A lysine on one of the target's helices stands at the centre of this binding site, where the first and third complementarity-determining regions (CDR1 and CDR3) of a 121-residue nanobody meet. The target is the peroxisomal membrane protein 11A-like of sea stars (Asteroidea), or possibly one domain of it. Nothing here has been assayed, and all structures and effects on binding are model predictions.

Target sequence: MSQHQQTLLRNFIKFTSYTEGRDKLYRVTQYASRFLLWYYTNYGGPKNTVQTVQNLESAVTTSRKLFRMFRSAEFAQKAMDMLALTDDVQRLLTVIGYSGKALWLLVDHLIWFGKTDIYSVDTKKWSQRSAWCWLIALVSLTLNDLRKIQLLARRAADMQRAGTIKSMQGAELQRDIQKAHLQLIIDASDLLIPLSVLGYVSKGWGALGGVVSSVVAIHVVWNKNVHGQ

Starting nanobody: QVQLVESGGGLVQPGGSLRLSCAASGITSNDYRMGWYRQAPGKQRELVARSNSGGKLVYADSVKGRFTISRDNDKSTVYLQMNSLKPEDTAVYYCNIEEFYDDDNEVDESWGQGTQVTVSS

Predicted complex (target, then binder):
Amino acid sequence: MSQHQQTLLRNFIKFTSYTEGRDKLYRVTQYASRFLLWYYTNYGGPKNTVQTVQNLESAVTTSRKLFRMFRSAEFAQKAMDMLALTDDVQRLLTVIGYSGKALWLLVDHLIWFGKTDIYSVDTKKWSQRSAWCWLIALVSLTLNDLRKIQLLARRAADMQRAGTIKSMQGAELQRDIQKAHLQLIIDASDLLIPLSVLGYVSKGWGALGGVVSSVVAIHVVWNKNVHGQ
Amino acid sequence: QVQLVESGGGLVQPGGSLRLSCAASGITSNDYRMGWYRQAPGKQRELVARSNSGGKLVYADSVKGRFTISRDNDKSTVYLQMNSLKPEDTAVYYCNIEEFYDDDNEVDESWGQGTQVTVSS
Repeated sequence: MSQHQQTLLRNFIKFTSYTEGRDKLYRVTQYASRFLLWYYTNYGGPKNTVQTVQNLESAVTTSRKLFRMFRSAEFAQKAMDMLALTDDVQRLLTVIGYSGKALWLLVDHLIWFGKTDIYSVDTKKWSQRSAWCWLIALVSLTLNDLRKIQLLARRAADMQRAGTIKSMQGAELQRDIQKAHLQLIIDASDLLIPLSVLGYVSKGWGALGGVVSSVVAIHVVWNKNVHGQ
Repeated sequence: QVQLVESGGGLVQPGGSLRLSCAASGITSNDYRMGWYRQAPGKQRELVARSNSGGKLVYADSVKGRFTISRDNDKSTVYLQMNSLKPEDTAVYYCNIEEFYDDDNEVDESWGQGTQVTVSS
């Protein structure tokens, strides 16, 4: 195995050593499977292939549910942390966004109690309510991504005028701008998912949105956890 | 996108029996539940019996001991055996399916067109 191949394997092992890295790989697999299932239900497909894709999607969904089990508390804490932001626009948008994600994850548990008949729950109604909650959260976070890009662009212009854009701090700023753009793509692509749950776009568009956001998220997580960026 | 085809309704005398069936096509999730609801004239639609996503059977109190729900997963079909029928059981019976996609909190609900059950002397 070449030196280049050994480096790629080492980096992949490092990427998958983090739960976040594994989750994004499962997320790509999940949404790609959902897109194929949508395609096969509309255009026909071999019965054995459809069953295999159904089983794969189900296995990955089950694995992802376990890994995200306590993320409601994580997003609630993120919302609390955002109260310290000095920019009023970013503070409002991130508090709405992370609170909405926390509520959405709590509804996940409520639907589970309903579908197992532990409690009498109108699972369709709560699915619709959580989809609106998720949509509002994603709109808020997408607007926050745009605000962050605006603020970083102002800082870049200031550093250009001061002649410090080529400094180490300028290099960090350029990486922060790239991260903000990638996050915008992730959040905007994810908008298709709750829109499809609400019936405004097809399940194919929802699944495609999930694939795009997950592939971009893999790139972001790889840079963070493999390269320290 | 799930299509439900109901059959087995009709006219029967009190104390008689009917067996309803509902065949589903186009199911994409392995995580789903199927059941029967009924709606009498002037009344709200009510749950009669359901086989939930875990396979647990749920019955309305008014039909316990008289109705039996069963499910054939190979045919994606649910059956409602209705014994000891009463005039109060007269209603349009609807098949229902809910598909669950847990990661998105998505619940996709579909209904059949309904089949009339009439219990009369």

Numbering runs sequentially along each chain and follows no antibody scheme. The central lysine is target K115, and the mostly helical surface around it mixes further basic residues with hydrophobic ones and a loop bearing D117. Each mutant is made from, and compared with, the best design so far, called the incumbent.

N105G removes a CDR3 side chain of the binder. In the starting design, N105 lies against target W104, D108, I111 and S130 and hydrogen bonds to the backbone of W104, while its own backbone bonds to target S127. Scored against the target, the mutant shows a large loss in predicted affinity. The model cannot place it reliably, so no new contacts can be described. Glycine probably leaves this niche empty and makes the loop more flexible.

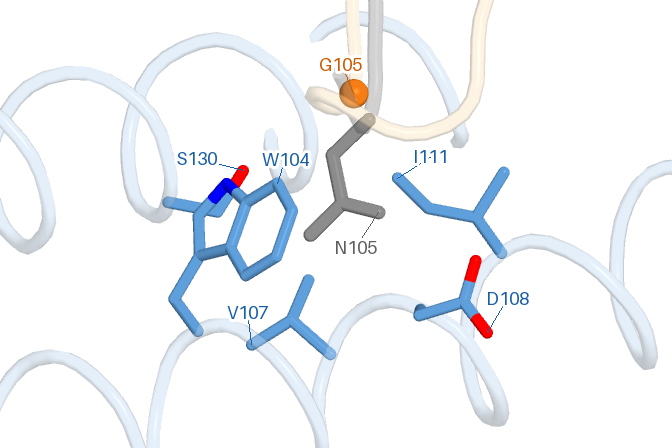
N105G, laid onto the earlier design's pose near target W104, D108, I111 and S130, with the old side chain in gray, the new residue in orange and target residues in blue. Only one of the repeated predictions is pictured each time, with dashes for its possible hydrogen bonds; the text goes by what most predictions agree on, which may be fewer bonds.

R33K exchanges one basic residue for another in CDR1. Binder R33 forms a salt bridge with target D117 and hydrogen bonds to T123 and the backbone of G114. According to the structural model, the change decreases binding. The lysine keeps the D117 and G114 interactions, loses T123 and rests against target K115. Elsewhere, binder K56 comes to touch D117, and the backbone of binder D103 bonds to target R68. Bringing a compact positive charge up to K115 may be unfavorable, although the contacts do not establish this.

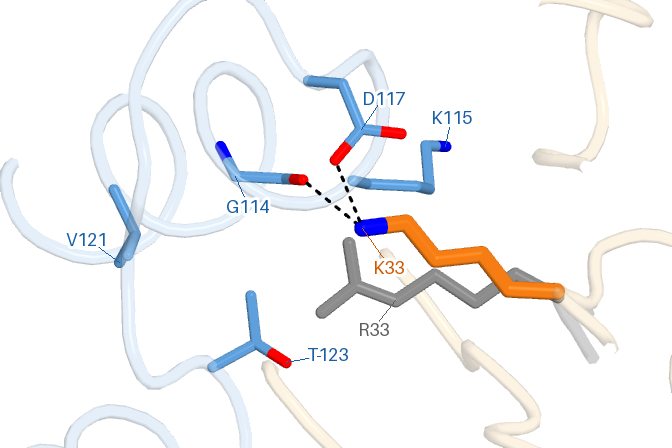
R33K shown with target G114, K115, D117 and T123.

D103L replaces a CDR3 aspartate that forms salt bridges with target R64 and R68 and a hydrogen bond with Q30. With this change, the binder is predicted to bind the target more readily, and the mutant becomes the incumbent. The leucine gives up both salt bridges and settles against target Q30 and Y31, with its backbone hydrogen bonded to R68. A negative charge is evidently not needed here despite the nearby arginines. One possible reason is that the ion pairs do not repay the cost of stripping water from a carboxylate.

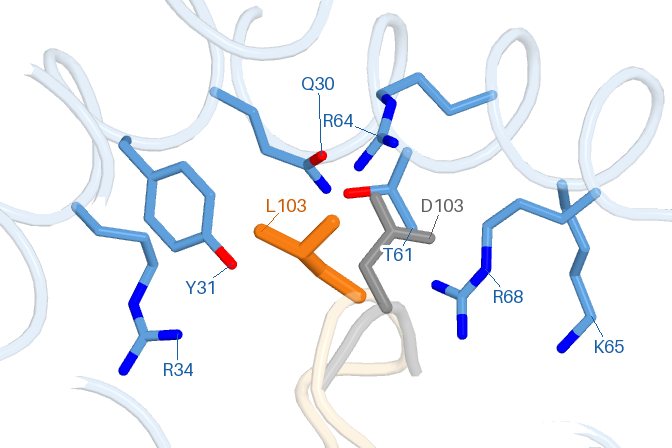
D103L shown with target Q30, Y31, R64 and R68.

D31H alters the CDR1 aspartate that pairs with target K115. It renders the binder far less potent at binding the target in the prediction, and no dependable binding geometry emerges. Histidine is bulkier and mostly neutral, so it cannot offer the lysine a countercharge. The result suggests that this salt bridge helps to hold CDR1 in place.

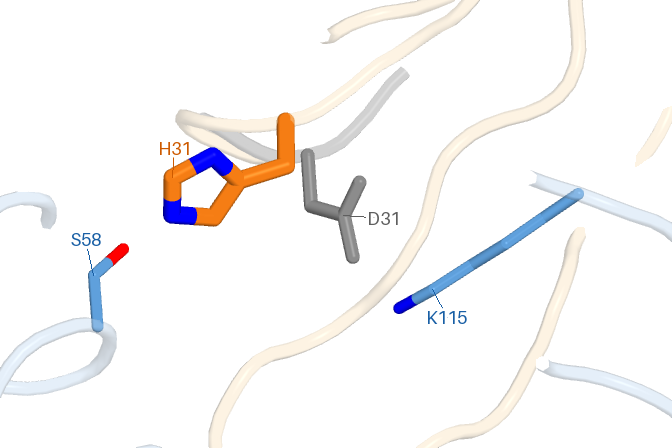
D31H, laid onto the earlier design's pose, shown with target S58 and K115.

E98R reverses the charge of a binder residue near the start of CDR3, where the glutamate hydrogen bonds to target T123. The computed comparison shows a large loss in affinity. The position of the mutant on the target is too uncertain for contacts to be assigned. Arginine cannot stand in for glutamate as a hydrogen bond acceptor, and it may also be repelled by the neighbouring target K124.

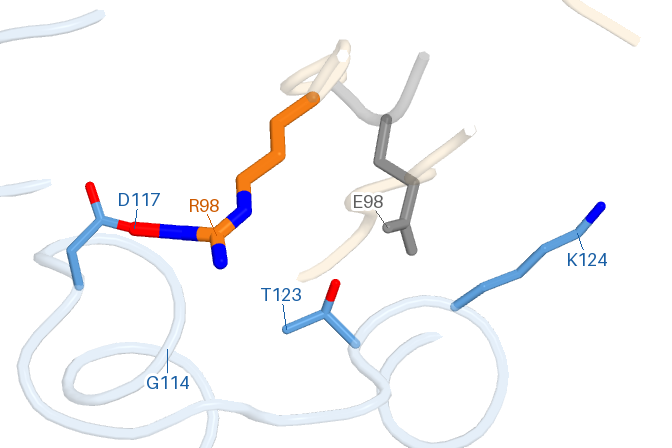
E98R shown with target G114, D117, T123 and K124.

V107N puts a polar amide in place of a CDR3 valine. Binder V107 nestles against target T123, K124 and S127, and its backbone hydrogen bonds to K124 and S127. The structural model indicates that the change sharply decreases binding, and it finds no convincing arrangement of the complex. The small, branched, nonpolar valine probably both fits this surface and keeps the backbone extended for hydrogen bonding, which asparagine would do less well.

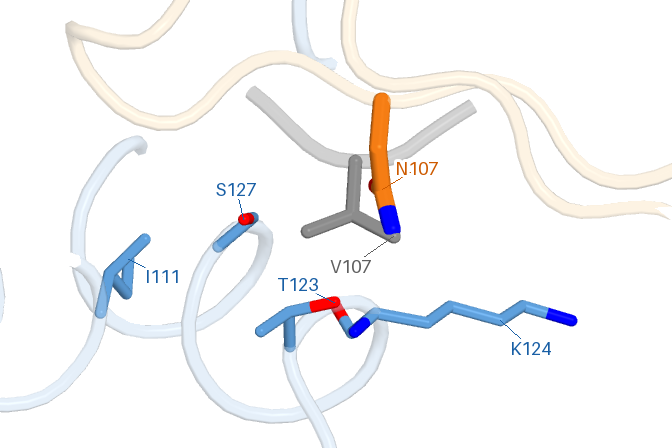
V107N shown with target I111, T123, K124 and S127.

D108E lengthens by one methylene group the binder aspartate that forms a salt bridge with target K203. The binder is expected to bind the target about as before, and the incumbent stays. The glutamate preserves the salt bridge, and binder E106 makes additional contact with K203. A flexible lysine can presumably reach a carboxylate at either length.

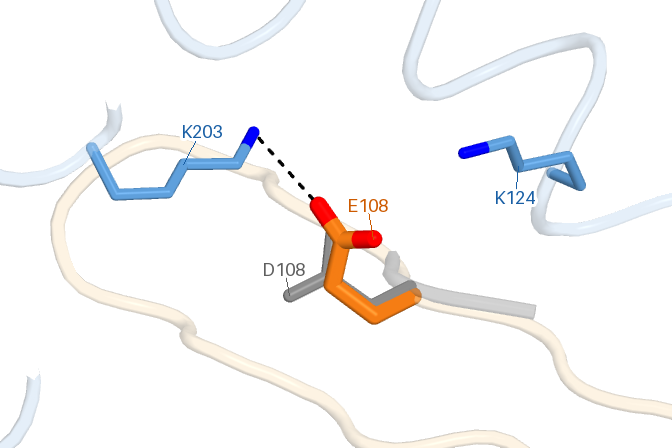
D108E shown with target K124 and K203.

L103Q returns to binder position 103, where the incumbent's leucine touches target Q30 and Y31 and bonds to R68 through its backbone. The change makes the binder more potent in modelled binding, and this mutant takes over as the incumbent. The glutamine retains the Q30 contact and the backbone bond, but now lies along R64 and no longer touches Y31. A neutral, polar side chain may suit these polar neighbours better than leucine, while costing less to desolvate than the original aspartate. No side-chain hydrogen bond appears, so the contacts explain the gain only in part.

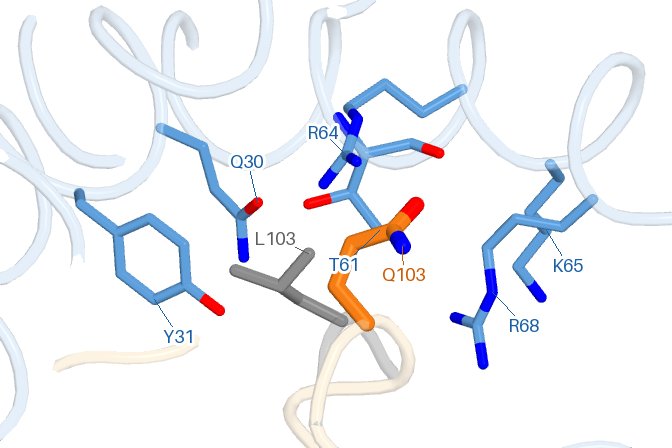
L103Q shown with target Q30, Y31, R64 and R68.

E106L removes the charge from a CDR3 glutamate that, in the incumbent, bridges target R34 and K203 and rests on V197. Evaluated against the target, the mutant suffers a large predicted loss in affinity. The model does not settle on a bound position. Leucine could in principle cover V197, but it leaves the flanking basic residues without this acidic partner, which is the likely cause.

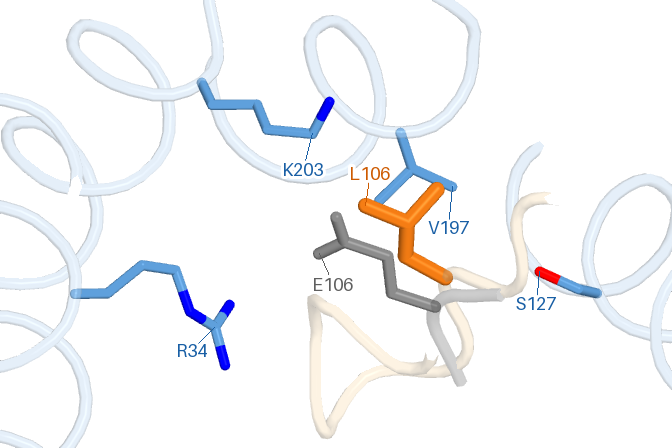
E106L shown with target R34, V197 and K203.

E98H places an imidazole where the binder's glutamate hydrogen bonds to target T123. According to the model, it greatly decreases binding. The histidine only grazes T123, and the binder shifts on the target. Hydrogen bonds are lost well away from the change, between binder N30 and target N55 and between the backbones of binder D102 and Q103 and target R68. Together with E98R, this suggests that a carboxylate at position 98 helps to set the orientation of the whole nanobody.

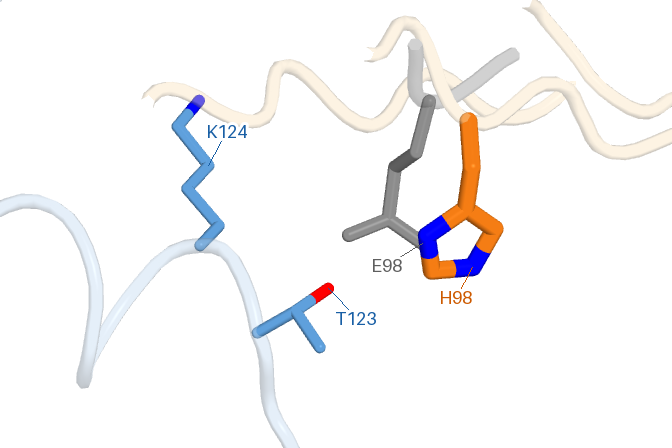
E98H shown with target T123 and K124.

R33K is now made on the incumbent carrying Q103, in which binder R33 still engages target G114, D117 and T123. The binder is again predicted to bind the target less readily. As before, the lysine holds on to G114 and D117, lets go of T123 and leans on K115, against which binder D31 now also presses. The repeat indicates that the penalty holds with either aspartate or glutamine at position 103.

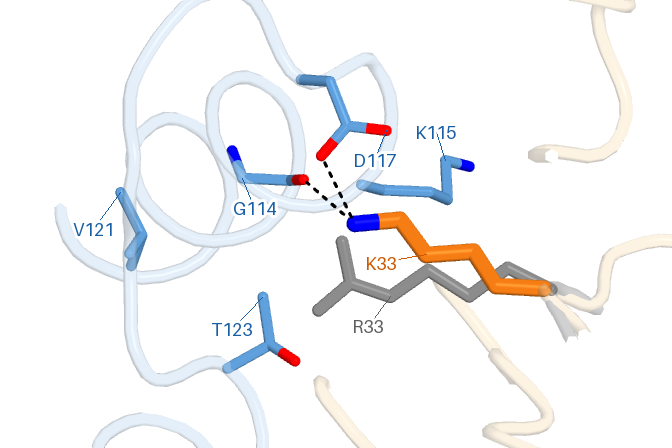
R33K on the Q103 design, shown with target G114, K115, D117 and T123.

I27V shortens a CDR1 side chain of the binder whose residue reaches the target through a backbone hydrogen bond to Q54. It leaves the binder neither appreciably more nor less potent in computed binding, and it is not carried forward. Valine makes the same bond, as is reasonable for an interaction that does not use the side chain.

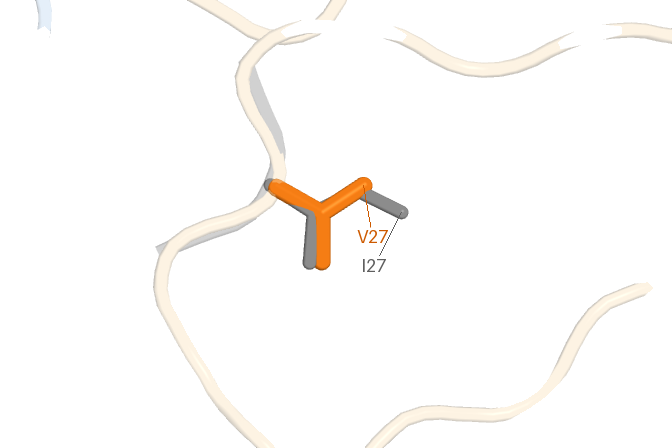
Close-up of I27V, with no target residue near enough to be drawn.

R33Q substitutes a neutral amide for the binder arginine that contacts target G114, D117 and T123. Scored against the target, the mutant shows essentially no change in predicted affinity, so the incumbent keeps its arginine. The glutamine loses all of these interactions and merely brushes K115, while the backbone of binder T28 gains a hydrogen bond to target Q54. Loss of the T123 bond therefore cannot by itself explain the lysine results. An unfavorable charge beside K115 would fit both substitutions, though the new T28 bond may also compensate here.

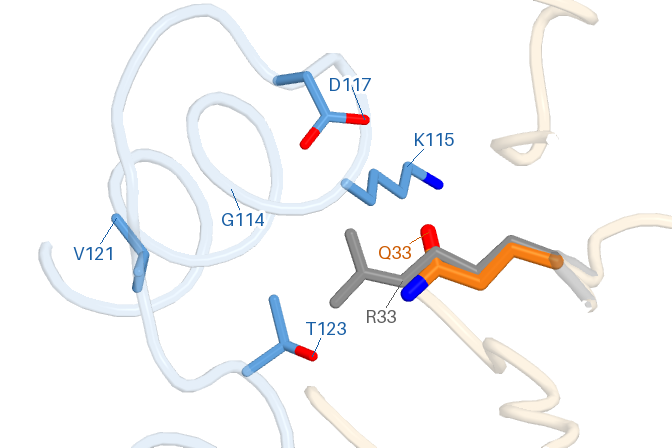
R33Q shown with target G114, K115, D117 and T123.

V107L enlarges the binder valine that sits against target T123, K124 and S127, while keeping it nonpolar. In the structural model, the change severely decreases binding, and no trustworthy complex is obtained. Since leucine fares as poorly as asparagine, hydrophobicity alone is not enough. Both replacements are longer than valine and lack its branch at the beta carbon, which points to a requirement for shape.

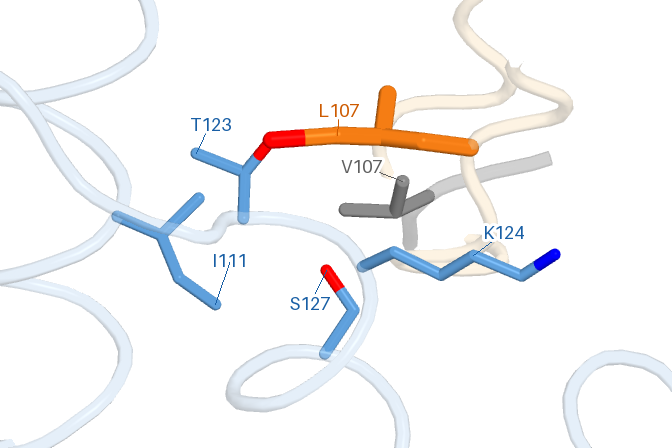
V107L shown with target I111, T123, K124 and S127.

D108W puts a large aromatic ring in place of the binder aspartate paired with target K203. The binder is predicted to bind the target less readily, and the incumbent is retained. The tryptophan lies against K203 but cannot form the salt bridge. Given that glutamate is tolerated, the negative charge appears to matter more here than exact length or added contact area.

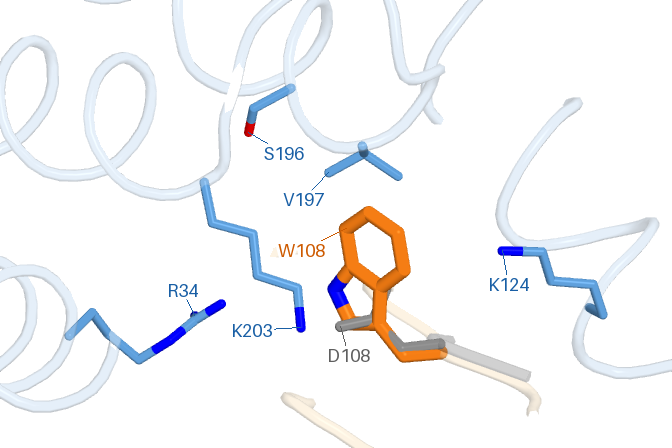
D108W shown with target R34, K124, V197 and K203.

The best design overall differs from the start only by D103Q, reached through D103L and then L103Q. It is predicted to bind better than the starting nanobody, and the model is confident of its interface.

Final nanobody: QVQLVESGGGLVQPGGSLRLSCAASGITSNDYRMGWYRQAPGKQRELVARSNSGGKLVYADSVKGRFTISRDNDKSTVYLQMNSLKPEDTAVYYCNIEEFYDQDNEVDESWGQGTQVTVSS

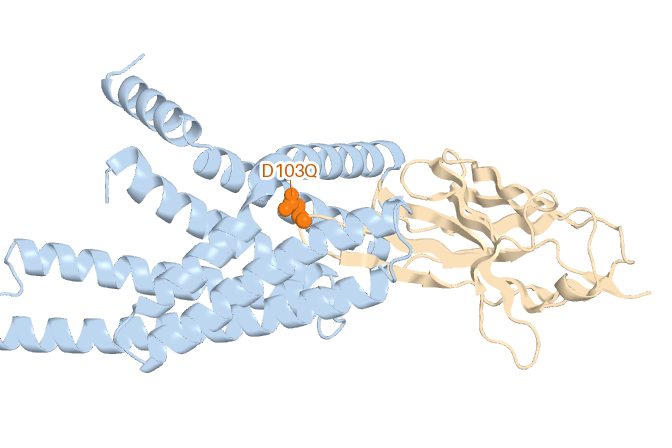
The whole final complex, with the target in pale blue, the binder in pale orange and the side chain that differs from the start as orange spheres.

For this target, the predictions favor an interface carried mainly by CDR3, with acidic side chains at specific points: binder D31 for target K115, E98 for T123, E106 for R34 and K203, and aspartate or glutamate at 108 for K203. They also favor asparagine over glycine at binder 105, beside target W104 and I111, and a compact, branched valine at binder 107. Position 103 prefers a neutral residue even though it faces arginines, with glutamine ahead of leucine and both ahead of aspartate. Binder position 27 accepts isoleucine or valine, and position 33 accepts arginine or glutamine. Binder N30, R50, N52, F100, D102 and D104 also contact the target, but their importance is untested. The changes the predictions disfavor are removing the acids at 31, 98, 106 or 108, deleting the side chain at 105, lengthening the one at 107, and placing lysine at 33.